Biochemist: What are the two sequences?

Structural biologist: The target is a cyclic nucleotide-binding domain protein from Burkholderiales: MIVVDGGKGEILLHQGIHEMEQYFILDGILKRVVTNQQAKEMILRFADERDMETSYAAWRLKTPTPYSIVCVSKARVAKLPLQQWAAFMDKHPKLKHAFEYEVMRLMSEIMAHTITLHLLDAPGRVHRFLRKHPDLYDRMPKKELATYLNISPRP

The starting design is a 69-residue minibinder: MSSSSESEEEVVEEVEESKKKISPDERKEIRRVIRKFFDRILNRSGKKNTSKSIDEALEEFLDFFPKRR

Predicted structure:
Amino acid sequence: MIVVDGGKGEILLHQGIHEMEQYFILDGILKRVVTNQQAKEMILRFADERDMETSYAAWRLKTPTPYSIVCVSKARVAKLPLQQWAAFMDKHPKLKHAFEYEVMRLMSEIMAHTITLHLLDAPGRVHRFLRKHPDLYDRMPKKELATYLNISPRP
Amino acid sequence: MSSSSESEEEVVEEVEESKKKISPDERKEIRRVIRKFFDRILNRSGKKNTSKSIDEALEEFLDFFPKRR
């Protein structure tokens, strides 16, 4: 395991690689980002010190990571290869079950967020974010939040 | 069991890994953060675990990395 310091906008994990890692956030905010061929960005979720980041599902499926992990702000993270993390989890079945449950919970939350992009209007999406993540709202650059909520900036 | 001598090879490996080692303060910070993470995911999943069992798993995880002198 190593500790890395990331500056604002720094990419900790590049979309499409096979060397995937487990991340524990010591300080700061990360975003999980997918970029298309025209460099258009979609933010799937944010993670702060109360969260983790991982490509565990892709690692289990033996596929490259489908997203990048990017620093929203200056961040400090502890990271290790998923193979080492998985080997540790195999020795601790209760923790493994809890971790896999958390991975599934995060995937379900991303699906719910994606659904709101289609079913709610912009005020509704903002109100939902404020209700679910009040602490992140105050810490989040407005540009990042607008991207996450798919809100066009208006002059 | 009293045989605790370290070989020259173990000393060399510790020196090479010291460039990648986390500091004592970082190790303490990581322990705190990961302990809170374990508590949170166990609670969310409905798994009951003792603080002692969690601490043992956490120390095993942290001992996976080389310690400084």
């Amino acid at each position: 395991m190593i500790v890395v310091d990331g500056g604002k906008g720094e990419i900790l994990l590049h979309q499409g690689i096979h060397e995937m890692e487990q991340y524990f956030i010591l300080d700061g905010i990360l975003k999980r980002v997918v970029t298309n061929q025209q460099a258009k960005e979609m933010i799937l979720r944010f993670a702060d010190e109360r969260d983790m980041e991982t490509s565990y599902a892709a690692w289990r499926l033996k596929t490259p990571t489908p997203y990048s992990i990017v620093c929203v702000s200056k961040a400090r993270v502890a990271k290790l290869p998923l193979q080492q993390w998985a080997a540790f989890m195999d020795k601790h079945p209760k923790l493994k079950h809890a971790f896999e449950y958390e991975v599934m919970r995060l995937m379900s939350e991303i699906m719910a967020h994606t659904i709101t992009l289609h079913l709610l209007d912009a005020p509704g999406r903002v109100h939902r974010f404020l209700r679910k993540h009040p602490d992140l709202y105050d810490r989040m650059p407005k540009k990042e939040l607008a991207t996450y909520l798919n809100i066009s900036p208006r002059p | 069991m009293s045989s605790s001598s370290e070989s020259e090879e173990e000393v060399v490996e510790e020196v090479e890994e010291s460039k990648k080692k986390i500091s004592p303060d970082e190790r303490k910070e990581i322990r705190r953060v990961i302990r809170k993470f374990f508590d949170r995911i166990l609670n969310r999943s409905g798994k009951k675990n003792t603080s002692k069992s969690i601490d043992e798993a956490l120390e095993e995880f942290l001992d996976f990395f080389p310690k400084r002198r």

Biochemist: What does the site look like?

Structural biologist: The binder's first helix runs from the target's strand residues V3, F24 and L26 across a helical surface bearing W85, F88, L95, A98 and F99. Its second helix meets the target's M1, L80, W85, F88 and H92. Charged target residues, including R76, K94, E102 and R105, border this largely hydrophobic patch. All structures and binding effects here are computed predictions, not measurements.

Biochemist: Take the binder mutant E29->I/I41->F/R44->F. E29 forms a salt bridge with the target's R76, I41 rests on A98, F99 and E102, and R44 pairs with E102. What happens?

Structural biologist: It is predicted to impair binding severely, and no reliable bound structure emerges. Removing both salt bridges could be responsible, as could crowding at position 41. The starting design remains the incumbent, the best so far and the parent of the next mutant.

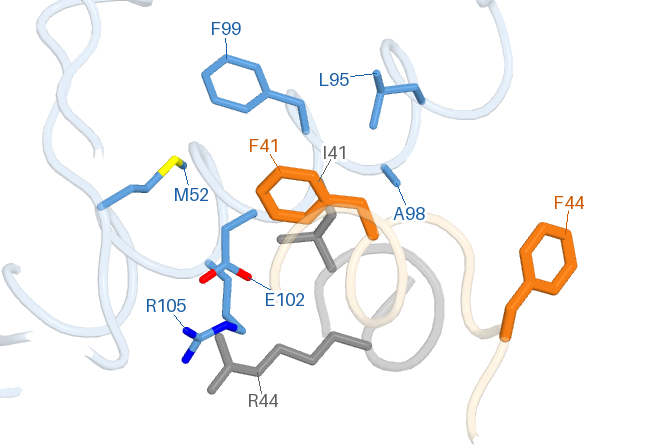
I41->F and R44->F near target A98, F99, E102 and R105, with old side chains gray, new ones orange and target residues blue. Each close-up shows one of several predicted models, with close polar atoms joined by dashes; only those that persist from model to model count as bonds in the text.

Biochemist: What about K20->R/E60->I? The binder's K20 grazes the target's M1 and I2, and E60 hydrogen-bonds to H92.

Structural biologist: The pair is predicted to impair binding. R20 finds no lasting partner, and I60 touches H92 but cannot hydrogen-bond to it. The binder's K48 also loses its backbone hydrogen bond to K94, so the cost may be spread out.

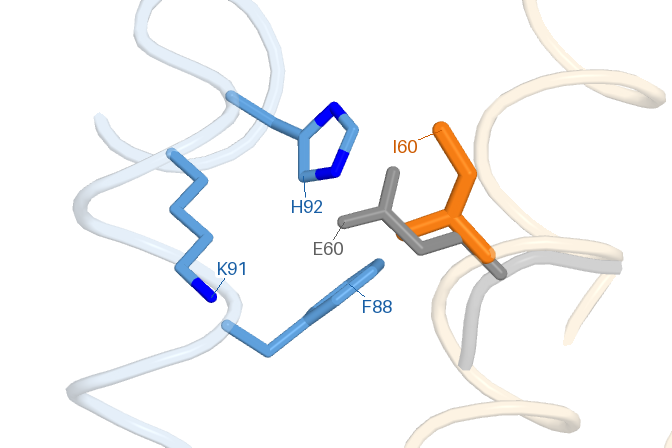
E60->I beside target F88, K91 and H92.

Biochemist: And K20->V/E26->K/F38->G? Besides K20, that alters E26, which lies against the target's V3, and F38, which sits on W85, F88 and L95.

Structural biologist: Predicted binding is badly impaired, with no dependable placement of the binder. I suspect the glycine, which removes a ring from the hydrophobic patch and tends to destabilize helices, but it isn't tested alone.

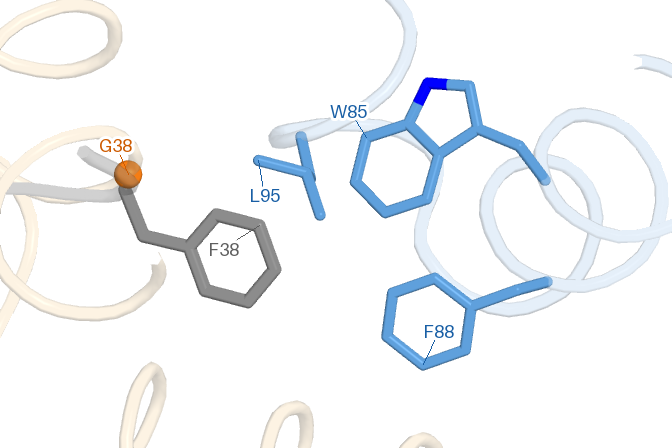
F38->G with target W85, F88 and L95.

Biochemist: In F37->L/L42->W, the old F37 covers the target's F24, M52 and F99, while L42 meets K94, L95 and A98. How does that fare?

Structural biologist: It is predicted to impair binding. L37 no longer reaches F99, W42 loses A98, and the neighboring F38 leaves F88. Bulky tryptophan may disturb how the helix sits.

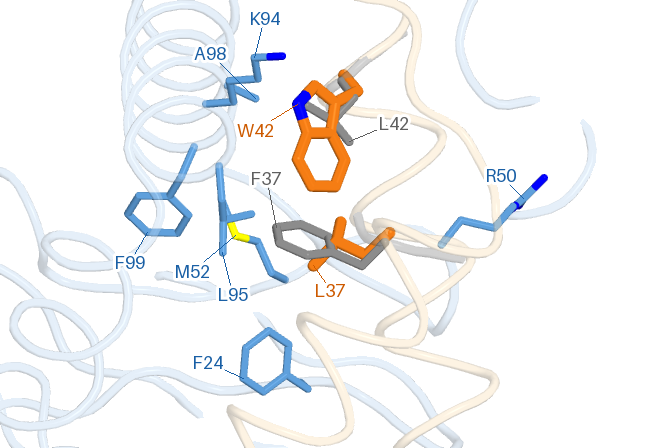
F37->L and L42->W among target F24, M52, K94, L95, A98 and F99.

Biochemist: Consider K20->M/I41->E/A57->H. K20 is peripheral, I41 lies on A98, F99 and E102, and A57 touches the target's H92.

Structural biologist: The prediction is a large impairment of binding, without a trustworthy complex. A carboxylate at 41 would face nonpolar side chains and the like-charged E102, a plausible cause, though the other mutations may contribute.

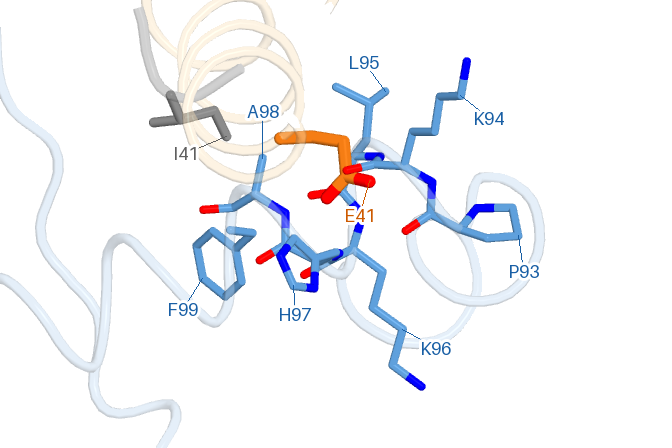
I41->E near target L95, A98 and F99, with the mutant laid onto the earlier design's pose.

Biochemist: What of E26->W/S45->R? E26 contacts the target's V3, and S45 nestles against A98 and Y101.

Structural biologist: Together they are predicted to impair binding. W26 keeps V3, but R45 holds no steady contact, and the binder's K47 comes off H97. Arginine may be too long for the spot serine fills.

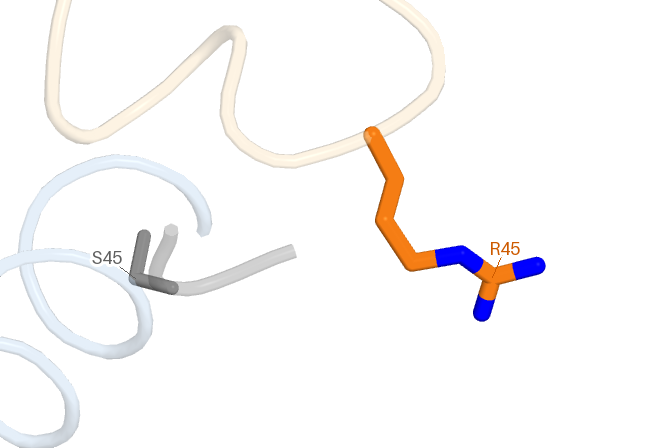
S45->R, with the old binder laid onto the new pose and no target residue close enough to draw.

Biochemist: Then F38->Y/E60->K, changing the ring on W85, F88 and L95 and the hydrogen-bond partner of H92?

Structural biologist: Predicted binding is essentially unchanged, so the incumbent stays. Y38 keeps W85 and L95 and hydrogen-bonds to the L95 backbone, while K60 makes no stable contact. The H92 hydrogen bond appears dispensable here, unless gains such as new salt bridges from the binder's R40 offset it.

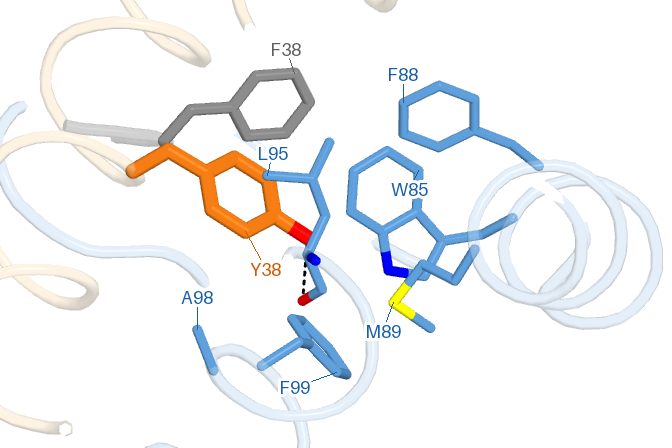
F38->Y with target W85, F88 and L95.

Biochemist: How about E26->Q/I41->F/F64->H? The old residues touch V3, the A98, F99 and E102 cluster, and Q84, respectively.

Structural biologist: This mutant is predicted to impair binding. Q26 retains V3, but F41 loses F99 and H64 disengages. The binder's F38 and L42 also shed contacts, suggesting that a ring at 41 fits poorly.

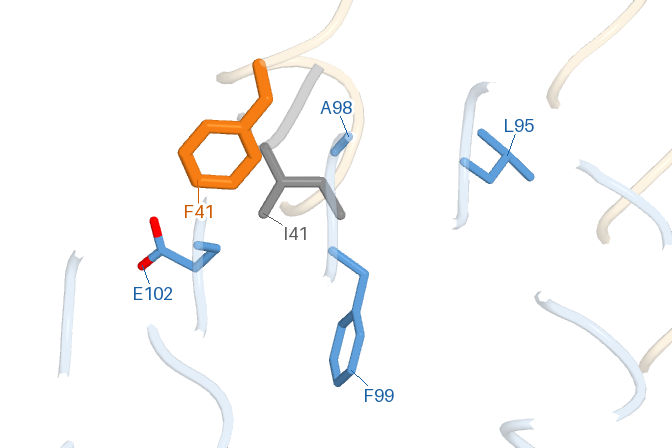
I41->F against target L95, A98, F99 and E102.

Biochemist: And E29->R/I41->L? E29 lies on the target's L26 and pairs with R76; I41 has that same cluster.

Structural biologist: These are predicted to impair binding. L41 keeps the isoleucine's partners, whereas R29 loses both L26 and R76, and the binder's E26 takes up the salt bridge. Repulsion from R76 is plausible, although L42 also loses A98, so leucine's shape could matter too.

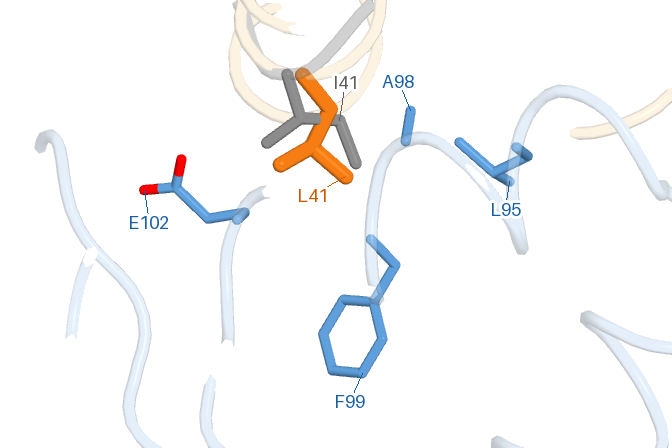
I41->L against target L95, A98, F99 and E102.

Biochemist: What does K20->I/R44->H/E60->Y do? K20 brushes M1 and I2, R44 pairs with E102 while lying against R105, and E60 hydrogen-bonds to H92.

Structural biologist: It is predicted to impair binding sharply. I20 has no steady partner, and H44 only skims Y101, E102 and R105, while Y60 lies on F88, K91 and H92. Histidine, shorter and mostly neutral, probably cannot substitute for arginine opposite E102.

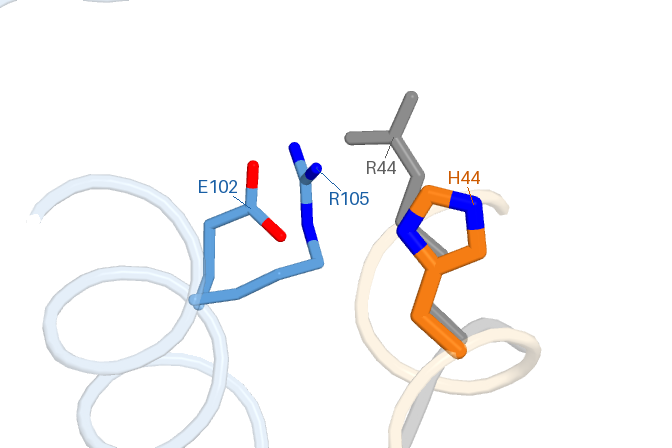
R44->H near target E102 and R105.

Biochemist: Take F37->L/I41->V/E60->L. The target's F99 touches both F37 and I41, and H92 partners E60.

Structural biologist: A major impairment of binding is predicted, with no credible bound arrangement. Shrinking both neighbors of F99 may leave a gap, though E60->L could share the blame.

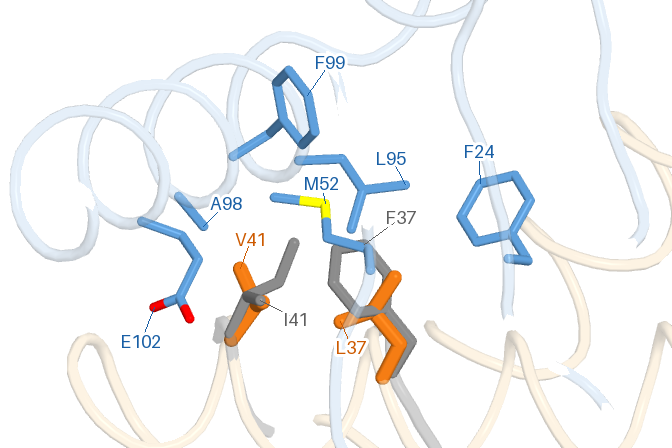
F37->L and I41->V around target F24, M52, A98, F99 and E102.

Biochemist: And V15->A/A57->T? V15 is in a binder loop without steady target contact, and A57 touches H92.

Structural biologist: This is predicted to improve binding, and it becomes the incumbent. A15 stays off the target, while T57 reaches F88 as well as H92. Threonine plausibly fills spare room, though the mutations aren't tested separately. Elsewhere, the binder's R40 gains a salt bridge with E102, and F38 lets go of F88.

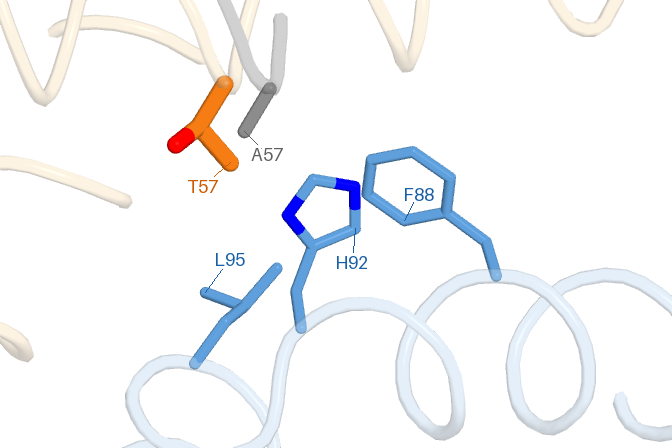
A57->T beside target F88, H92 and L95.

Biochemist: On that background, what about S3->L/K20->Q? Neither binder loop residue has a steady partner.

Structural biologist: The prediction shows little change in binding, and the incumbent stands. Neither replacement engages the target, which probably explains it.

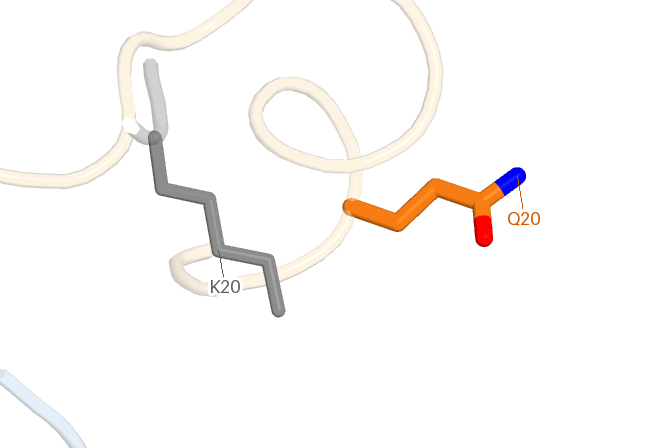
K20->Q, with the old binder laid onto the new pose and no target residue near enough to show.

Biochemist: Then F37->M/L42->F/F64->Y? F37 now contacts F24, M52, F99 and E102; L42 contacts K94, L95 and A98; and F64 contacts A87 and F88.

Structural biologist: Binding is predicted to stay about level, so these aren't kept. M37 holds F24 and M52, F42 keeps the leucine's partners, and Y64 stays on F88. Contact between position 37 and F99 therefore seems not to be essential in itself.

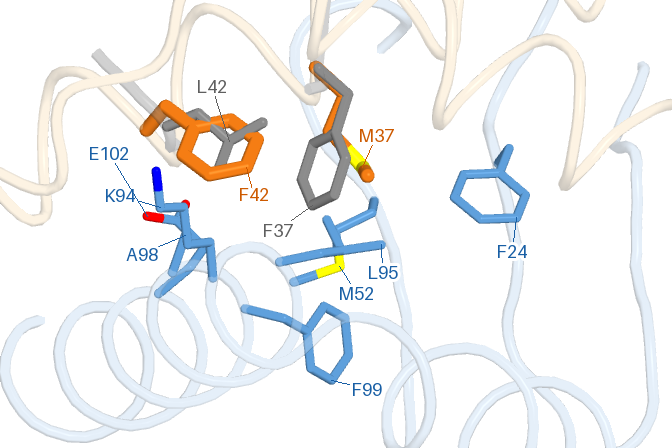
F37->M and L42->F among target F24, M52, K94, L95, A98 and F99.

Biochemist: What about I30->M/I34->A/I41->V? I30 sits on the target's M1, V3, L26 and A78, I34 on F24, and I41 on A98, F99 and E102.

Structural biologist: They are predicted to impair binding greatly. M30 trades V3 and L26 for F24, A34 loses the target, and V41 falls short of F99. Thinner packing along the helix is the likely cause.

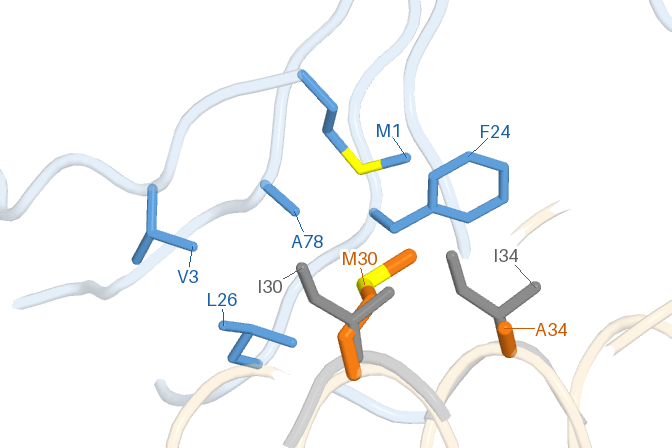
I30->M and I34->A over target M1, V3, F24, L26 and A78.

Biochemist: And S23->T/R40->K/F64->I? S23 has no steady contact, R40 engages the R50 backbone and E102, and F64 rests on A87 and F88.

Structural biologist: No appreciable change in binding is predicted, and the incumbent holds. T23 stays free, K40 keeps the backbone hydrogen bond without the salt bridge, and I64 keeps F88. That salt bridge seems optional, perhaps because R44 can also serve E102.

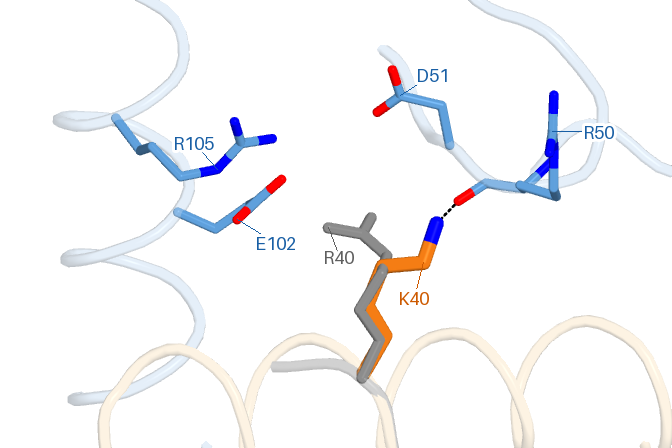
R40->K near target R50, D51, E102 and R105.

Biochemist: How does I30->T/V33->L fare? Both old residues lie on the target's L26, and I30 also reaches M1, V3 and A78.

Structural biologist: The combination is predicted to impair binding. T30 loses V3 and A78. L33 stays on L26, but the binder's E29 parts from L26 and R76. Threonine may be too small and polar here, or leucine may displace E29.

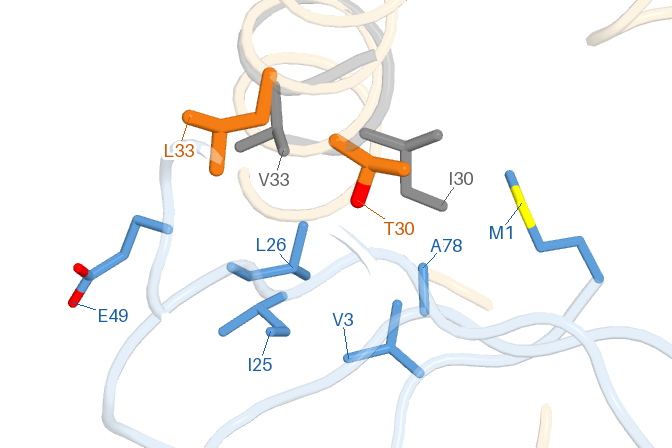
I30->T and V33->L by target M1, V3, L26 and A78.

Biochemist: What about K19->S/F64->I? K19 has no lasting target contact, and F64 touches A87 and F88.

Structural biologist: Predicted binding is much the same, so neither is carried forward. S19 stays unengaged and I64 again holds F88, suggesting that position 64 needs no aromatic ring.

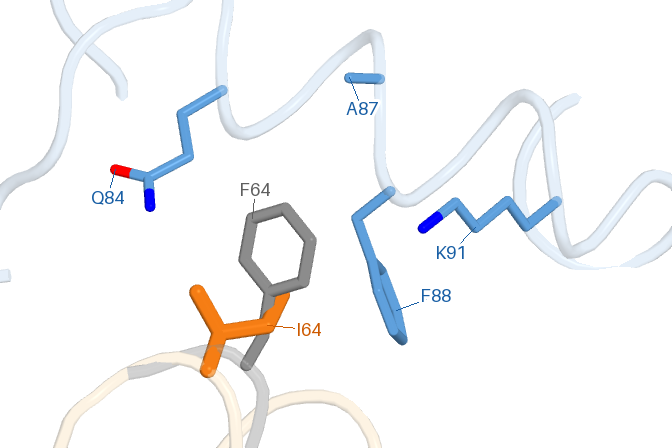
F64->I near target Q84, A87, F88 and K91.

Biochemist: And E14->V/K47->E/P66->V? None of these binder loop residues steadily touches the target in the incumbent.

Structural biologist: The mutant is predicted to improve binding and takes over as incumbent. E47 lies against the target's K94 and hydrogen-bonds to H97, V66 grazes M1, and V14 stays clear. The binder's E26 also gains a salt bridge with R76. An acid probably suits the neighborhood of K94 better than lysine does, but no mutant isolates that effect.

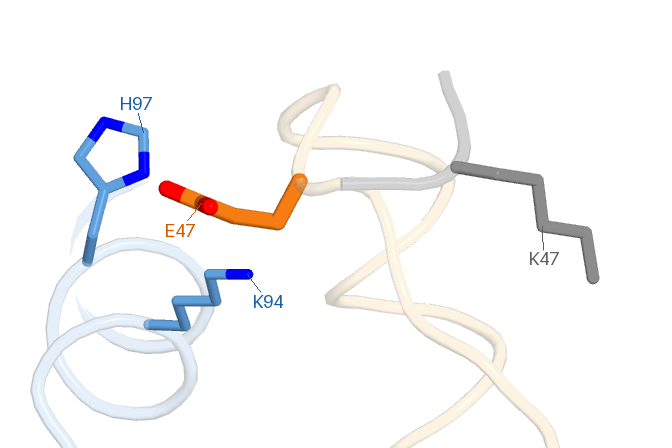
K47->E near target K94 and H97, with the old binder laid onto the new pose.

Biochemist: Which design is best overall?

Structural biologist: That one, carrying E14->V/V15->A/K47->E/A57->T/P66->V: MSSSSESEEEVVEVAEESKKKISPDERKEIRRVIRKFFDRILNRSGEKNTSKSIDETLEEFLDFFVKRR

Its interface is modelled with confidence, and it is predicted to bind better than the starting design.

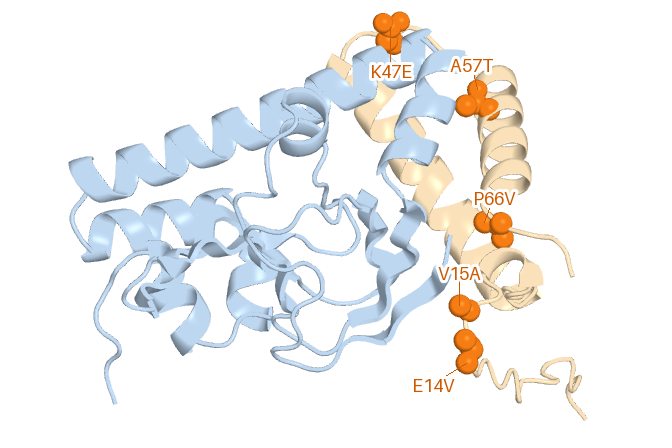
The whole final complex, with the target pale blue, the binder pale orange and side chains that differ from the start as orange spheres.

Biochemist: So what does this target want from a binder?

Structural biologist: The predictions favor a continuous hydrophobic stripe on the binder's first helix: I30, V33 and I34 over the target's M1, L26 and F24, phenylalanine or methionine at 37, an aromatic ring at 38, isoleucine at 41, and leucine or phenylalanine at 42. On the second helix, F61 and F65, never mutated, cover M1, L80, W85 and F88. Threonine at 57 appears to suit F88 and H92, while 64 accepts phenylalanine, tyrosine or isoleucine.

Around the edge, they favor complementary polar residues: E29 facing the target's R76, R44 facing E102, and E47 by K94 and H97, with a small residue at 45. They argue against shrinking 30, 34 or 38, replacing I41 or R44, reversing the charge at 29, and putting hydrophobic residues at 60. Because every mutant combines mutations, each single-position preference remains an inference.